Engineer: The target is an ABM domain-containing protein from the Terrabacteria group, and the site spans strands, helices and adjoining loops. The binder is a nanobody, numbered sequentially along its chain rather than by an antibody scheme.

Target: MGSSMIRYQVRPGRADENVALIEAVYAQLAAERPEGIHYATFRLPDGVSFMHIVIDSDQPGRILGELAAFKAFVGEIDSRCEEPPIATELTLVGSYAVAS

Starting nanobody: QVQLQESGGGLVQPGGSLRLSCAASGSIESISIVGWYRQAPGKQREPVAISQRSGRTNYAEPVKGRFTISRDNAQNKVYLQMNSLKPEDTAVYYCWLLDLELFESSWGQGTQVTVSS

Analyst: Every structure and outcome here is a computational prediction, and none comes from an assay. At the start, the binder's CDR3 loop reaches target I6, H52, G61 and F70, while CDR2 lies near target P84. Each step edits the incumbent, the best design so far, and is compared with it.

Engineer: Step 1 is L102I in CDR3, where the leucine rests against target G61. What happens?

Analyst: It ranks better and becomes the incumbent. Isoleucine also meets target G61, so the contacts don't explain the gain. Its branching near the backbone may help hold the loop in a suitable shape.

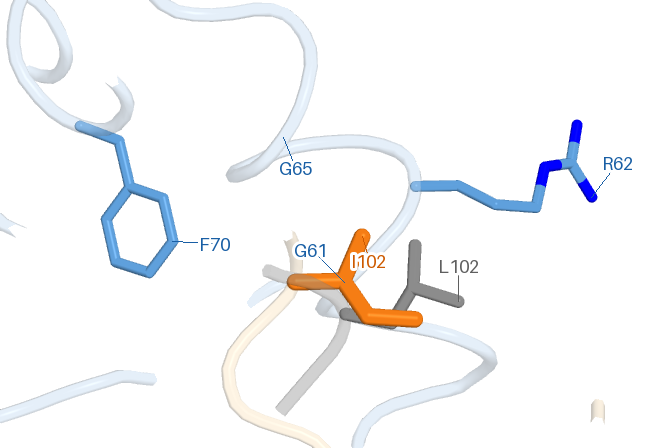
L102I near target G61, R62, G65 and F70, with the old side chain gray, the new one orange and target residues blue. Each close-up shows one of several predicted models, with close polar atoms joined by dashes; the description keeps to bonds found in a majority of the models.

Engineer: Step 2 is I33M in CDR1. The isoleucine touches target P85. How does methionine compare?

Analyst: It is predicted to bind far more weakly, so I33 stays. Methionine reaches target P84 and P85, but the pose shifts and binder Y37 loses its hydrogen bond to the backbone of target A87. Accommodating the longer chain may cost more than its added contact returns.

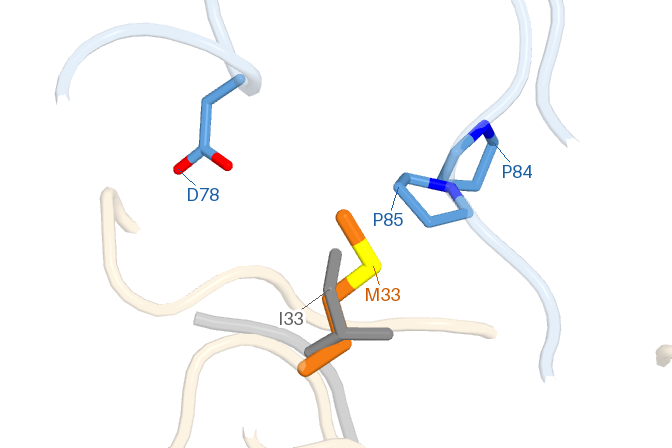
I33M beside target D78, P84 and P85.

Engineer: Step 3 is F103Y in CDR3. The phenylalanine sits among target I6, Y8, H52, F70, F73 and I77. What does a hydroxyl do?

Analyst: The calculation strongly disfavors it, and it is dropped. No reliable pose emerges, so there are no new contacts to read. A polar hydroxyl may be costly to bury in this largely hydrophobic pocket.

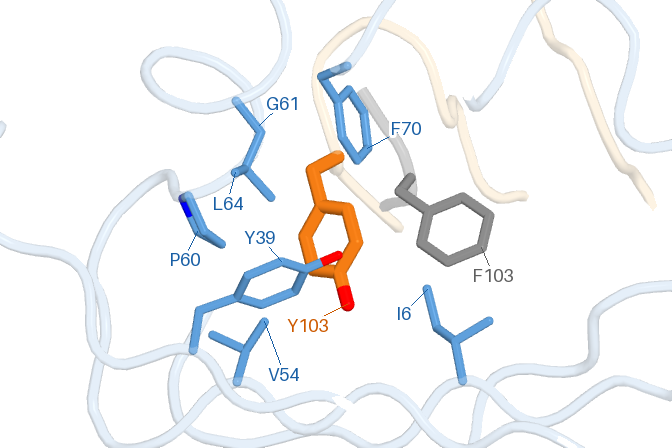
F103Y with target I6, Y39, V54, L64 and F70.

Engineer: Step 4 is I102Q, at the CDR3 residue lying against target G61. How does it fare?

Analyst: It ranks far worse, and isoleucine remains. The binder cannot be placed with confidence. Since both leucine and isoleucine do better, this spot seems to prefer a nonpolar side chain to an amide.

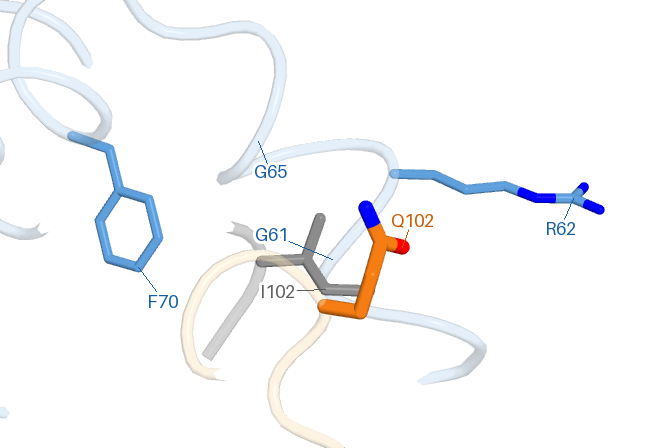
I102Q near target G61, R62, G65 and F70.

Engineer: Step 5 is L100I in CDR3, where leucine contacts target I77. Does the isomer matter?

Analyst: Predicted affinity is about the same, so the incumbent keeps leucine. Isoleucine holds target I77 and adds P85, suggesting that either hydrophobic shape fits and that an extra contact need not bring a gain.

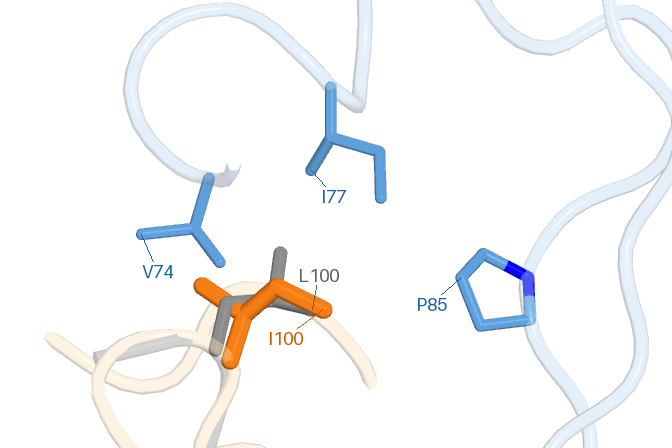
L100I alongside target V74, I77 and P85.

Engineer: Step 6 is W96Y, at the base of CDR3. The tryptophan lies over target I86 and A87. What follows?

Analyst: The edit is expected to hurt and is set aside. Tyrosine touches target A87 and hydrogen-bonds to its backbone but lets go of I86, while binder Y37 loses its own bond to A87. The smaller ring may simply trade one hydrogen bond for another while covering less surface.

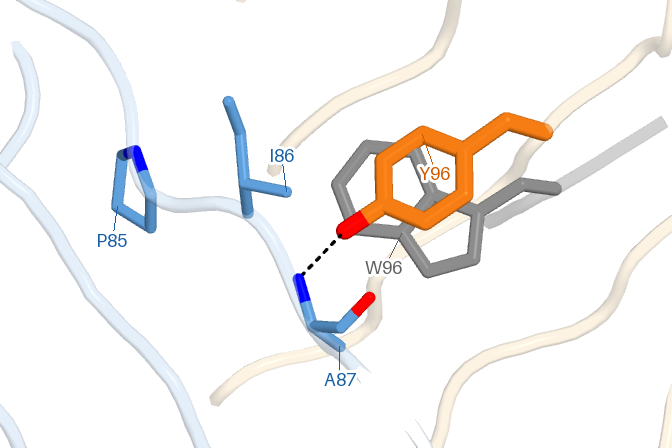
W96Y next to target P85, I86 and A87.

Engineer: Step 7 is F103I, replacing the ring in the pocket around target I6, H52 and F73. What is predicted?

Analyst: Much lower affinity is predicted, so F103 stays. Isoleucine meets target P60, L64 and F70, keeping only F70 of the ring's former partners. It is probably too short to fill the same space.

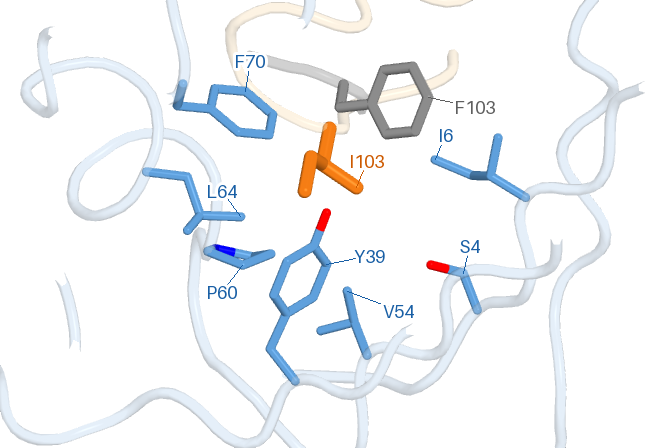
F103I with target I6, P60, L64 and F70.

Engineer: Step 8 is S54N+L98F. Binder S54 in CDR2 has no steady target contact, and L98 in CDR3 touches target P85. How does the pair do?

Analyst: It is predicted to bind more tightly, and both edits join the incumbent. N54 meets target P84, and F98 lies against target S4, I6 and A87. The pose shifts: binder I33 now reaches target I86 and A87, and binder Y37 bonds to the backbone of target E89 instead of A87. The flat ring may seat better on the strands, but neither edit can be credited alone.

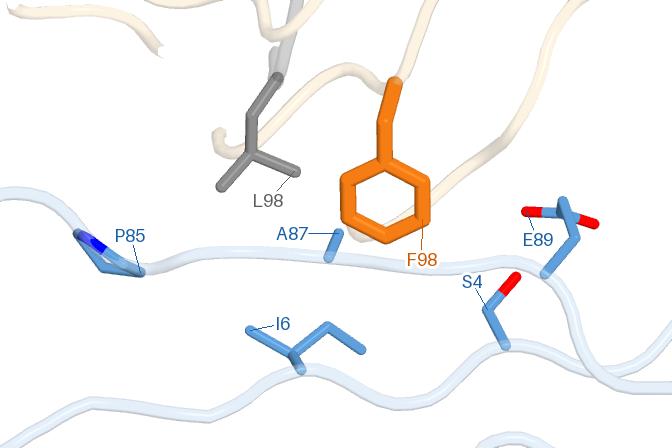
L98F among target S4, I6, P85, A87 and E89.

Engineer: Step 9 is W96D. The tryptophan now touches target A87 and E89 and hydrogen-bonds to E89. What does aspartate do there?

Analyst: It ranks far worse and is discarded. Aspartate makes no lasting contact, the pose moves, and binder Y37 loses its bond to target E89. Likely causes are the missing ring and a negative charge introduced near that glutamate.

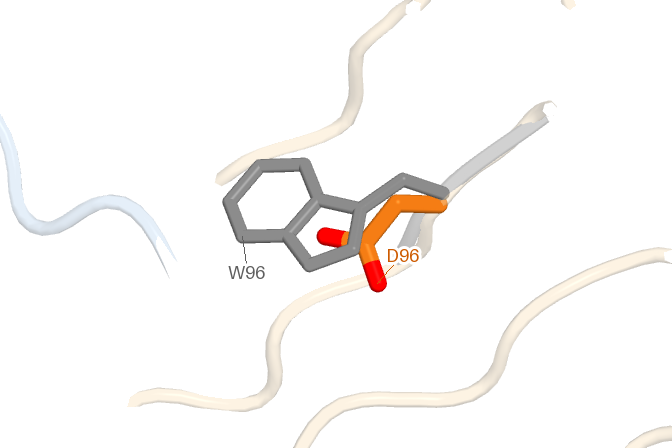
W96D, with the old binder laid onto the new pose and no target residue near enough to draw.

Engineer: Step 10 is F98W, at the ring facing target S4, I6 and A87. What is the result?

Analyst: It is heavily disfavored by the calculation, leaving F98 in place. There is no trustworthy pose to inspect, though the larger indole may be too bulky to lie against these strands.

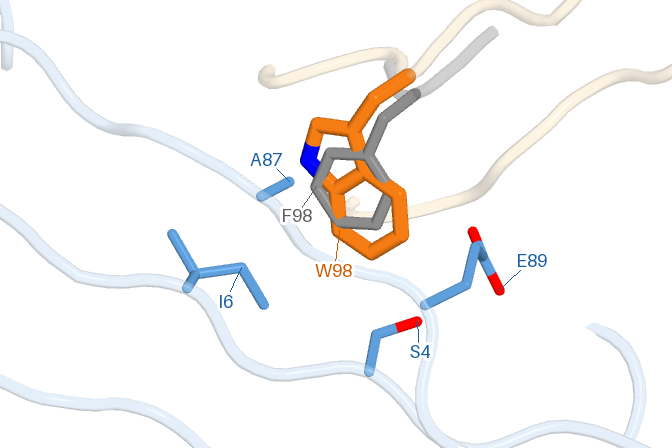
F98W beside target S4, I6, A87 and E89.

Engineer: Step 11 is N54G+F103Y. The asparagine touches target P84, and the phenylalanine now contacts target I6, Y39, H52, F70 and F73. How do they fare?

Analyst: The pair is predicted to bind much more weakly, and neither edit is kept. Glycine has no stable contact, while tyrosine retains target I6 and Y39 but exchanges H52, F70 and F73 for V54 and L64. Step 3 makes tyrosine the likelier cause, although glycine may contribute.

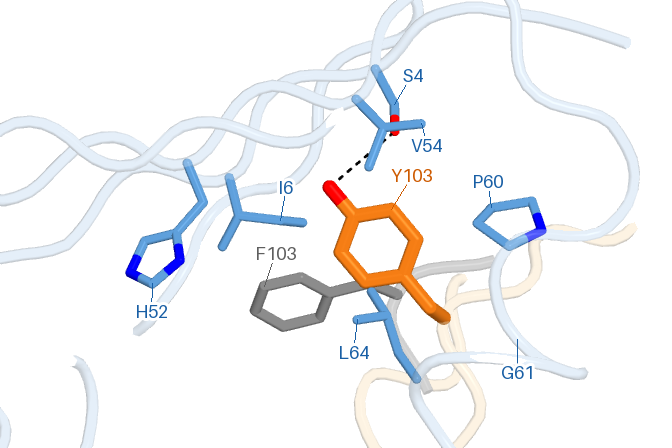
F103Y near target I6, H52, V54 and L64.

Engineer: Step 12 is F98M, again at the position against target S4, I6 and A87. What about a flexible chain?

Analyst: It is expected to hurt badly, so the incumbent stands. Methionine keeps only target I6, the pose shifts, and binder I33 leaves target I86 and A87. Taken with tryptophan, this suggests that both the size and flatness of phenylalanine matter.

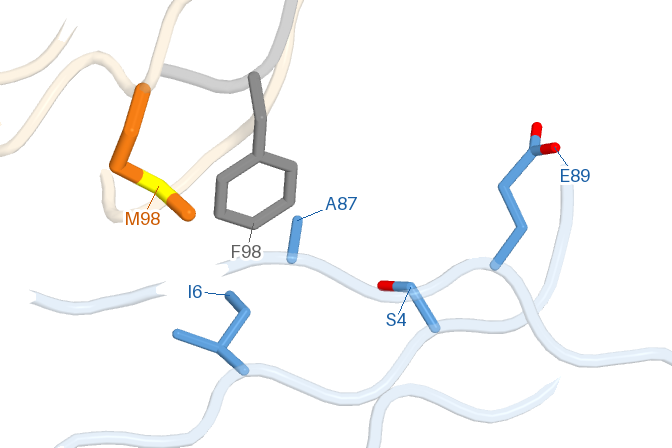
F98M with target S4, I6, A87 and E89.

Engineer: Step 13 is E101W+F103M, both in CDR3. The glutamate only grazes target F70 and V74, and the phenylalanine occupies the pocket by target H52 and F73. What comes of it?

Analyst: Predicted affinity is far lower, and both are dropped. Tryptophan lies on target V74 and G75, while methionine gains target V54 and L64 but loses H52 and F73. Losing the pocket's ring may outweigh the new surface contact, though the effects aren't separated.

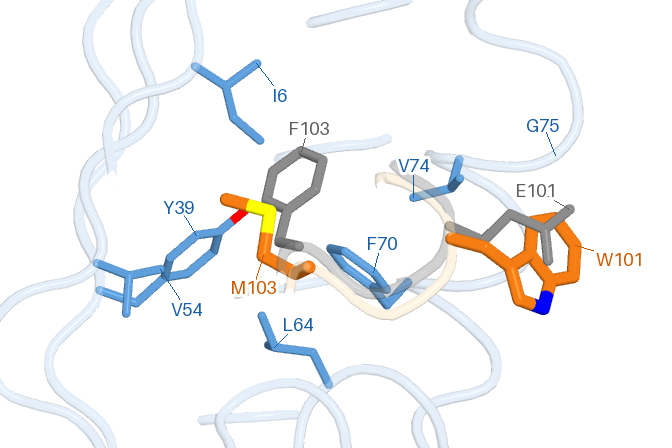
E101W+F103M among target I6, Y39, F70, V74 and G75.

Engineer: Step 14 is F103V, at the same ring between target I6, Y39, H52, F70 and F73. How does it rank?

Analyst: Far worse, so it is not carried forward. Valine contacts just target V54, L64 and F70. So small a side chain probably leaves much of the pocket empty.

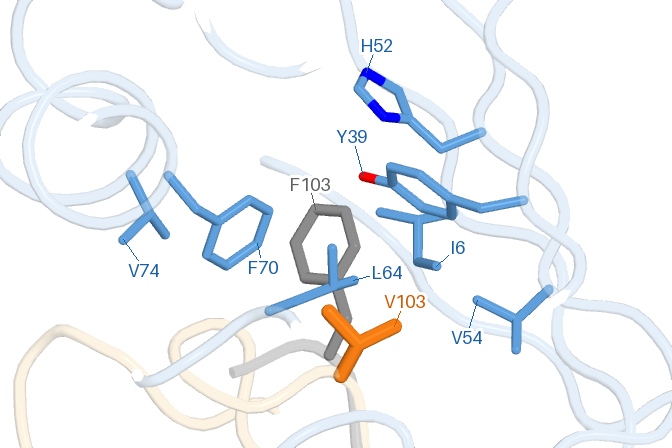
F103V with target I6, Y39, H52, V54, L64 and F70.

Engineer: Step 15 is R56T in CDR2. The arginine forms a salt bridge with target E83. What changes?

Analyst: The ranking is essentially unchanged, and the incumbent retains arginine. Threonine makes no steady contact, so the bridge appears to add little, perhaps because water competes well for those charges.

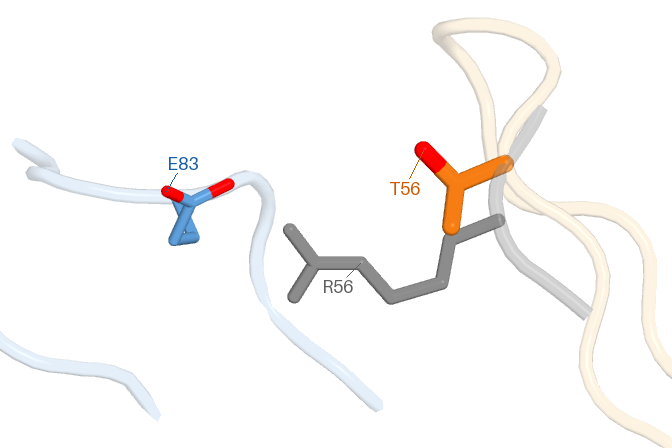
R56T near target E83.

Engineer: Step 16 is S105Y in CDR3, where serine hydrogen-bonds to target S4 and E89. How does tyrosine do?

Analyst: The calculation disfavors it sharply, and serine stays. The complex has no dependable pose. Tyrosine carries its hydroxyl much farther out, so it may crowd the strands and miss the serine's partners.

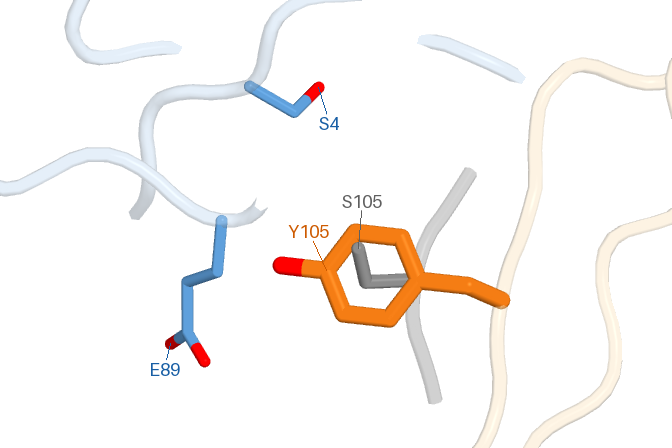
S105Y beside target S4 and E89.

Engineer: Step 17 is I33M on the present incumbent, whose isoleucine contacts target I86 and A87. What is the outcome?

Analyst: It is predicted to bind more tightly and becomes the incumbent. Methionine keeps both contacts, and binder F103 adds target V54 and L64, although binder S105 loses its bond to target S4. The same edit ranks far worse in step 2. The pose adopted in step 8 gives this position different neighbors, which plausibly leave room for the longer chain.

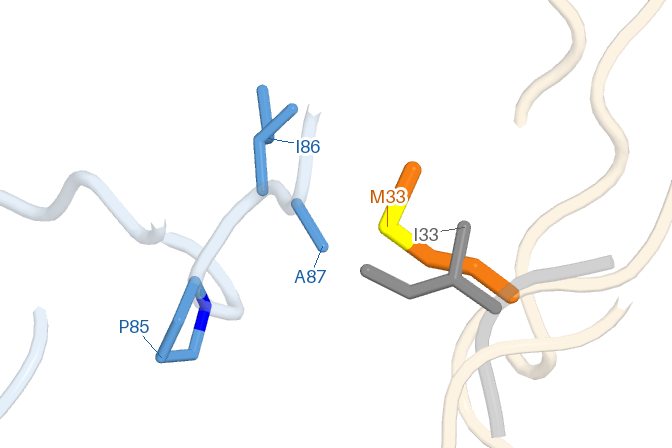
I33M alongside target P85, I86 and A87.

Engineer: Step 18 is F103L. The ring now touches target I6, Y39, H52, V54, L64, F70 and F73. How does leucine compare?

Analyst: Its predicted affinity is much lower, so phenylalanine remains. Leucine preserves most of those contacts but misses target H52 and F73. Hydrophobicity alone seems insufficient, perhaps because those ring-bearing residues favor an aromatic partner.

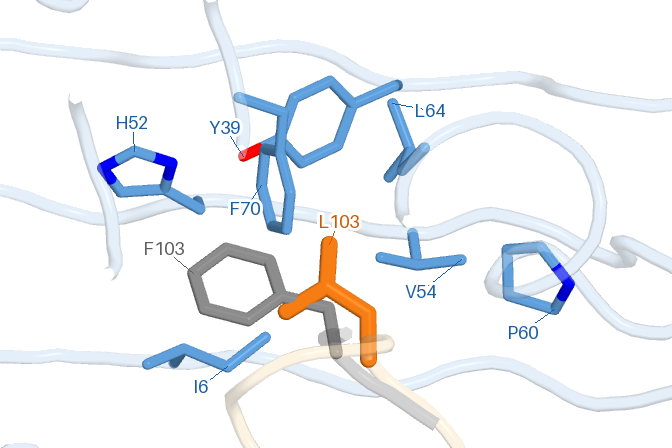
F103L among target I6, Y39, H52, V54, L64 and F70.

Engineer: Step 19 is E101N+F103L. The glutamate brushes target F70 and V74, and the phenylalanine has the same pocket contacts. What do they do together?

Analyst: They rank far worse, and the incumbent is unchanged. Asparagine only skims target G65, F70 and V74, and leucine again lacks target H52 and F73. Given step 18, leucine could account for the loss, and asparagine does not rescue it.

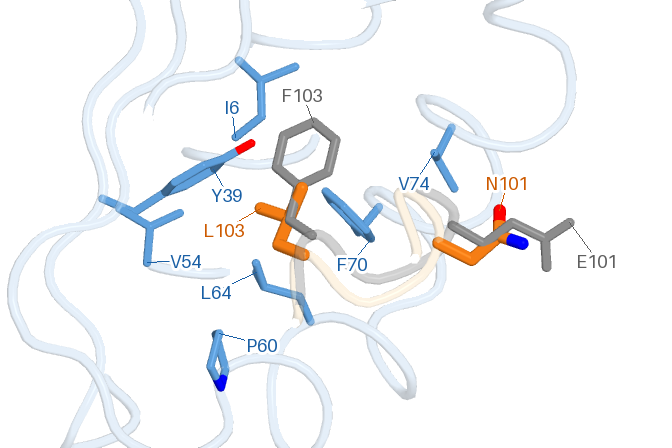
E101N+F103L near target I6, Y39, L64, F70 and V74.

Engineer: Which design is best overall?

Analyst: The incumbent from step 17, carrying I33M+S54N+L98F+L102I. It ranks far better than the start, and its interface is predicted with confidence.

Final nanobody: QVQLQESGGGLVQPGGSLRLSCAASGSIESISMVGWYRQAPGKQREPVAISQRNGRTNYAEPVKGRFTISRDNAQNKVYLQMNSLKPEDTAVYYCWLFDLEIFESSWGQGTQVTVSS

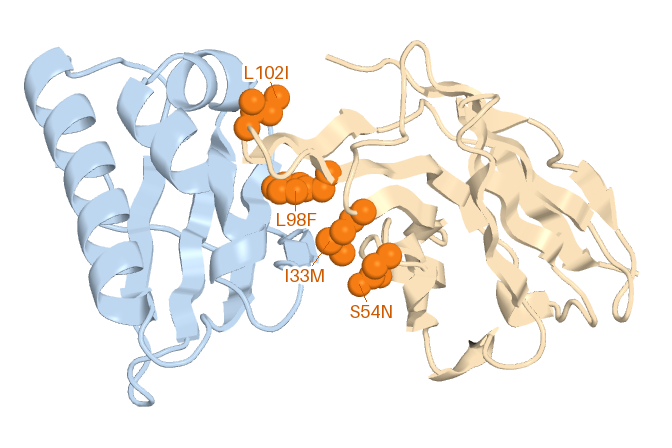
The whole final complex, with the target pale blue, the binder pale orange and side chains that differ from the start as orange spheres.

Engineer: What does this target want from a binder?

Analyst: The predictions favor an interface carried by CDR3 rings. Binder F103 fills the pocket lined by target I6, Y39, H52, V54, L64, F70 and F73, where tyrosine and every aliphatic replacement tried rank far worse. Binder F98 covers target I6 and A87 and is strongly preferred to tryptophan or methionine. Binder W96, which bonds to target E89, is preferred to tyrosine and especially to aspartate.

Around them, the predictions favor isoleucine at binder position 102, against target G61 and G65, and a small serine at 105, which joins binder Y37 in bonding to target E89. They argue against glutamine at 102 and a bulky tyrosine at 105. Binder position 100 accepts leucine or isoleucine, and the salt bridge from binder R56 looks dispensable. Methionine at binder position 33 is favored only once S54N+L98F is present, so an edit is worth reconsidering when the pose changes.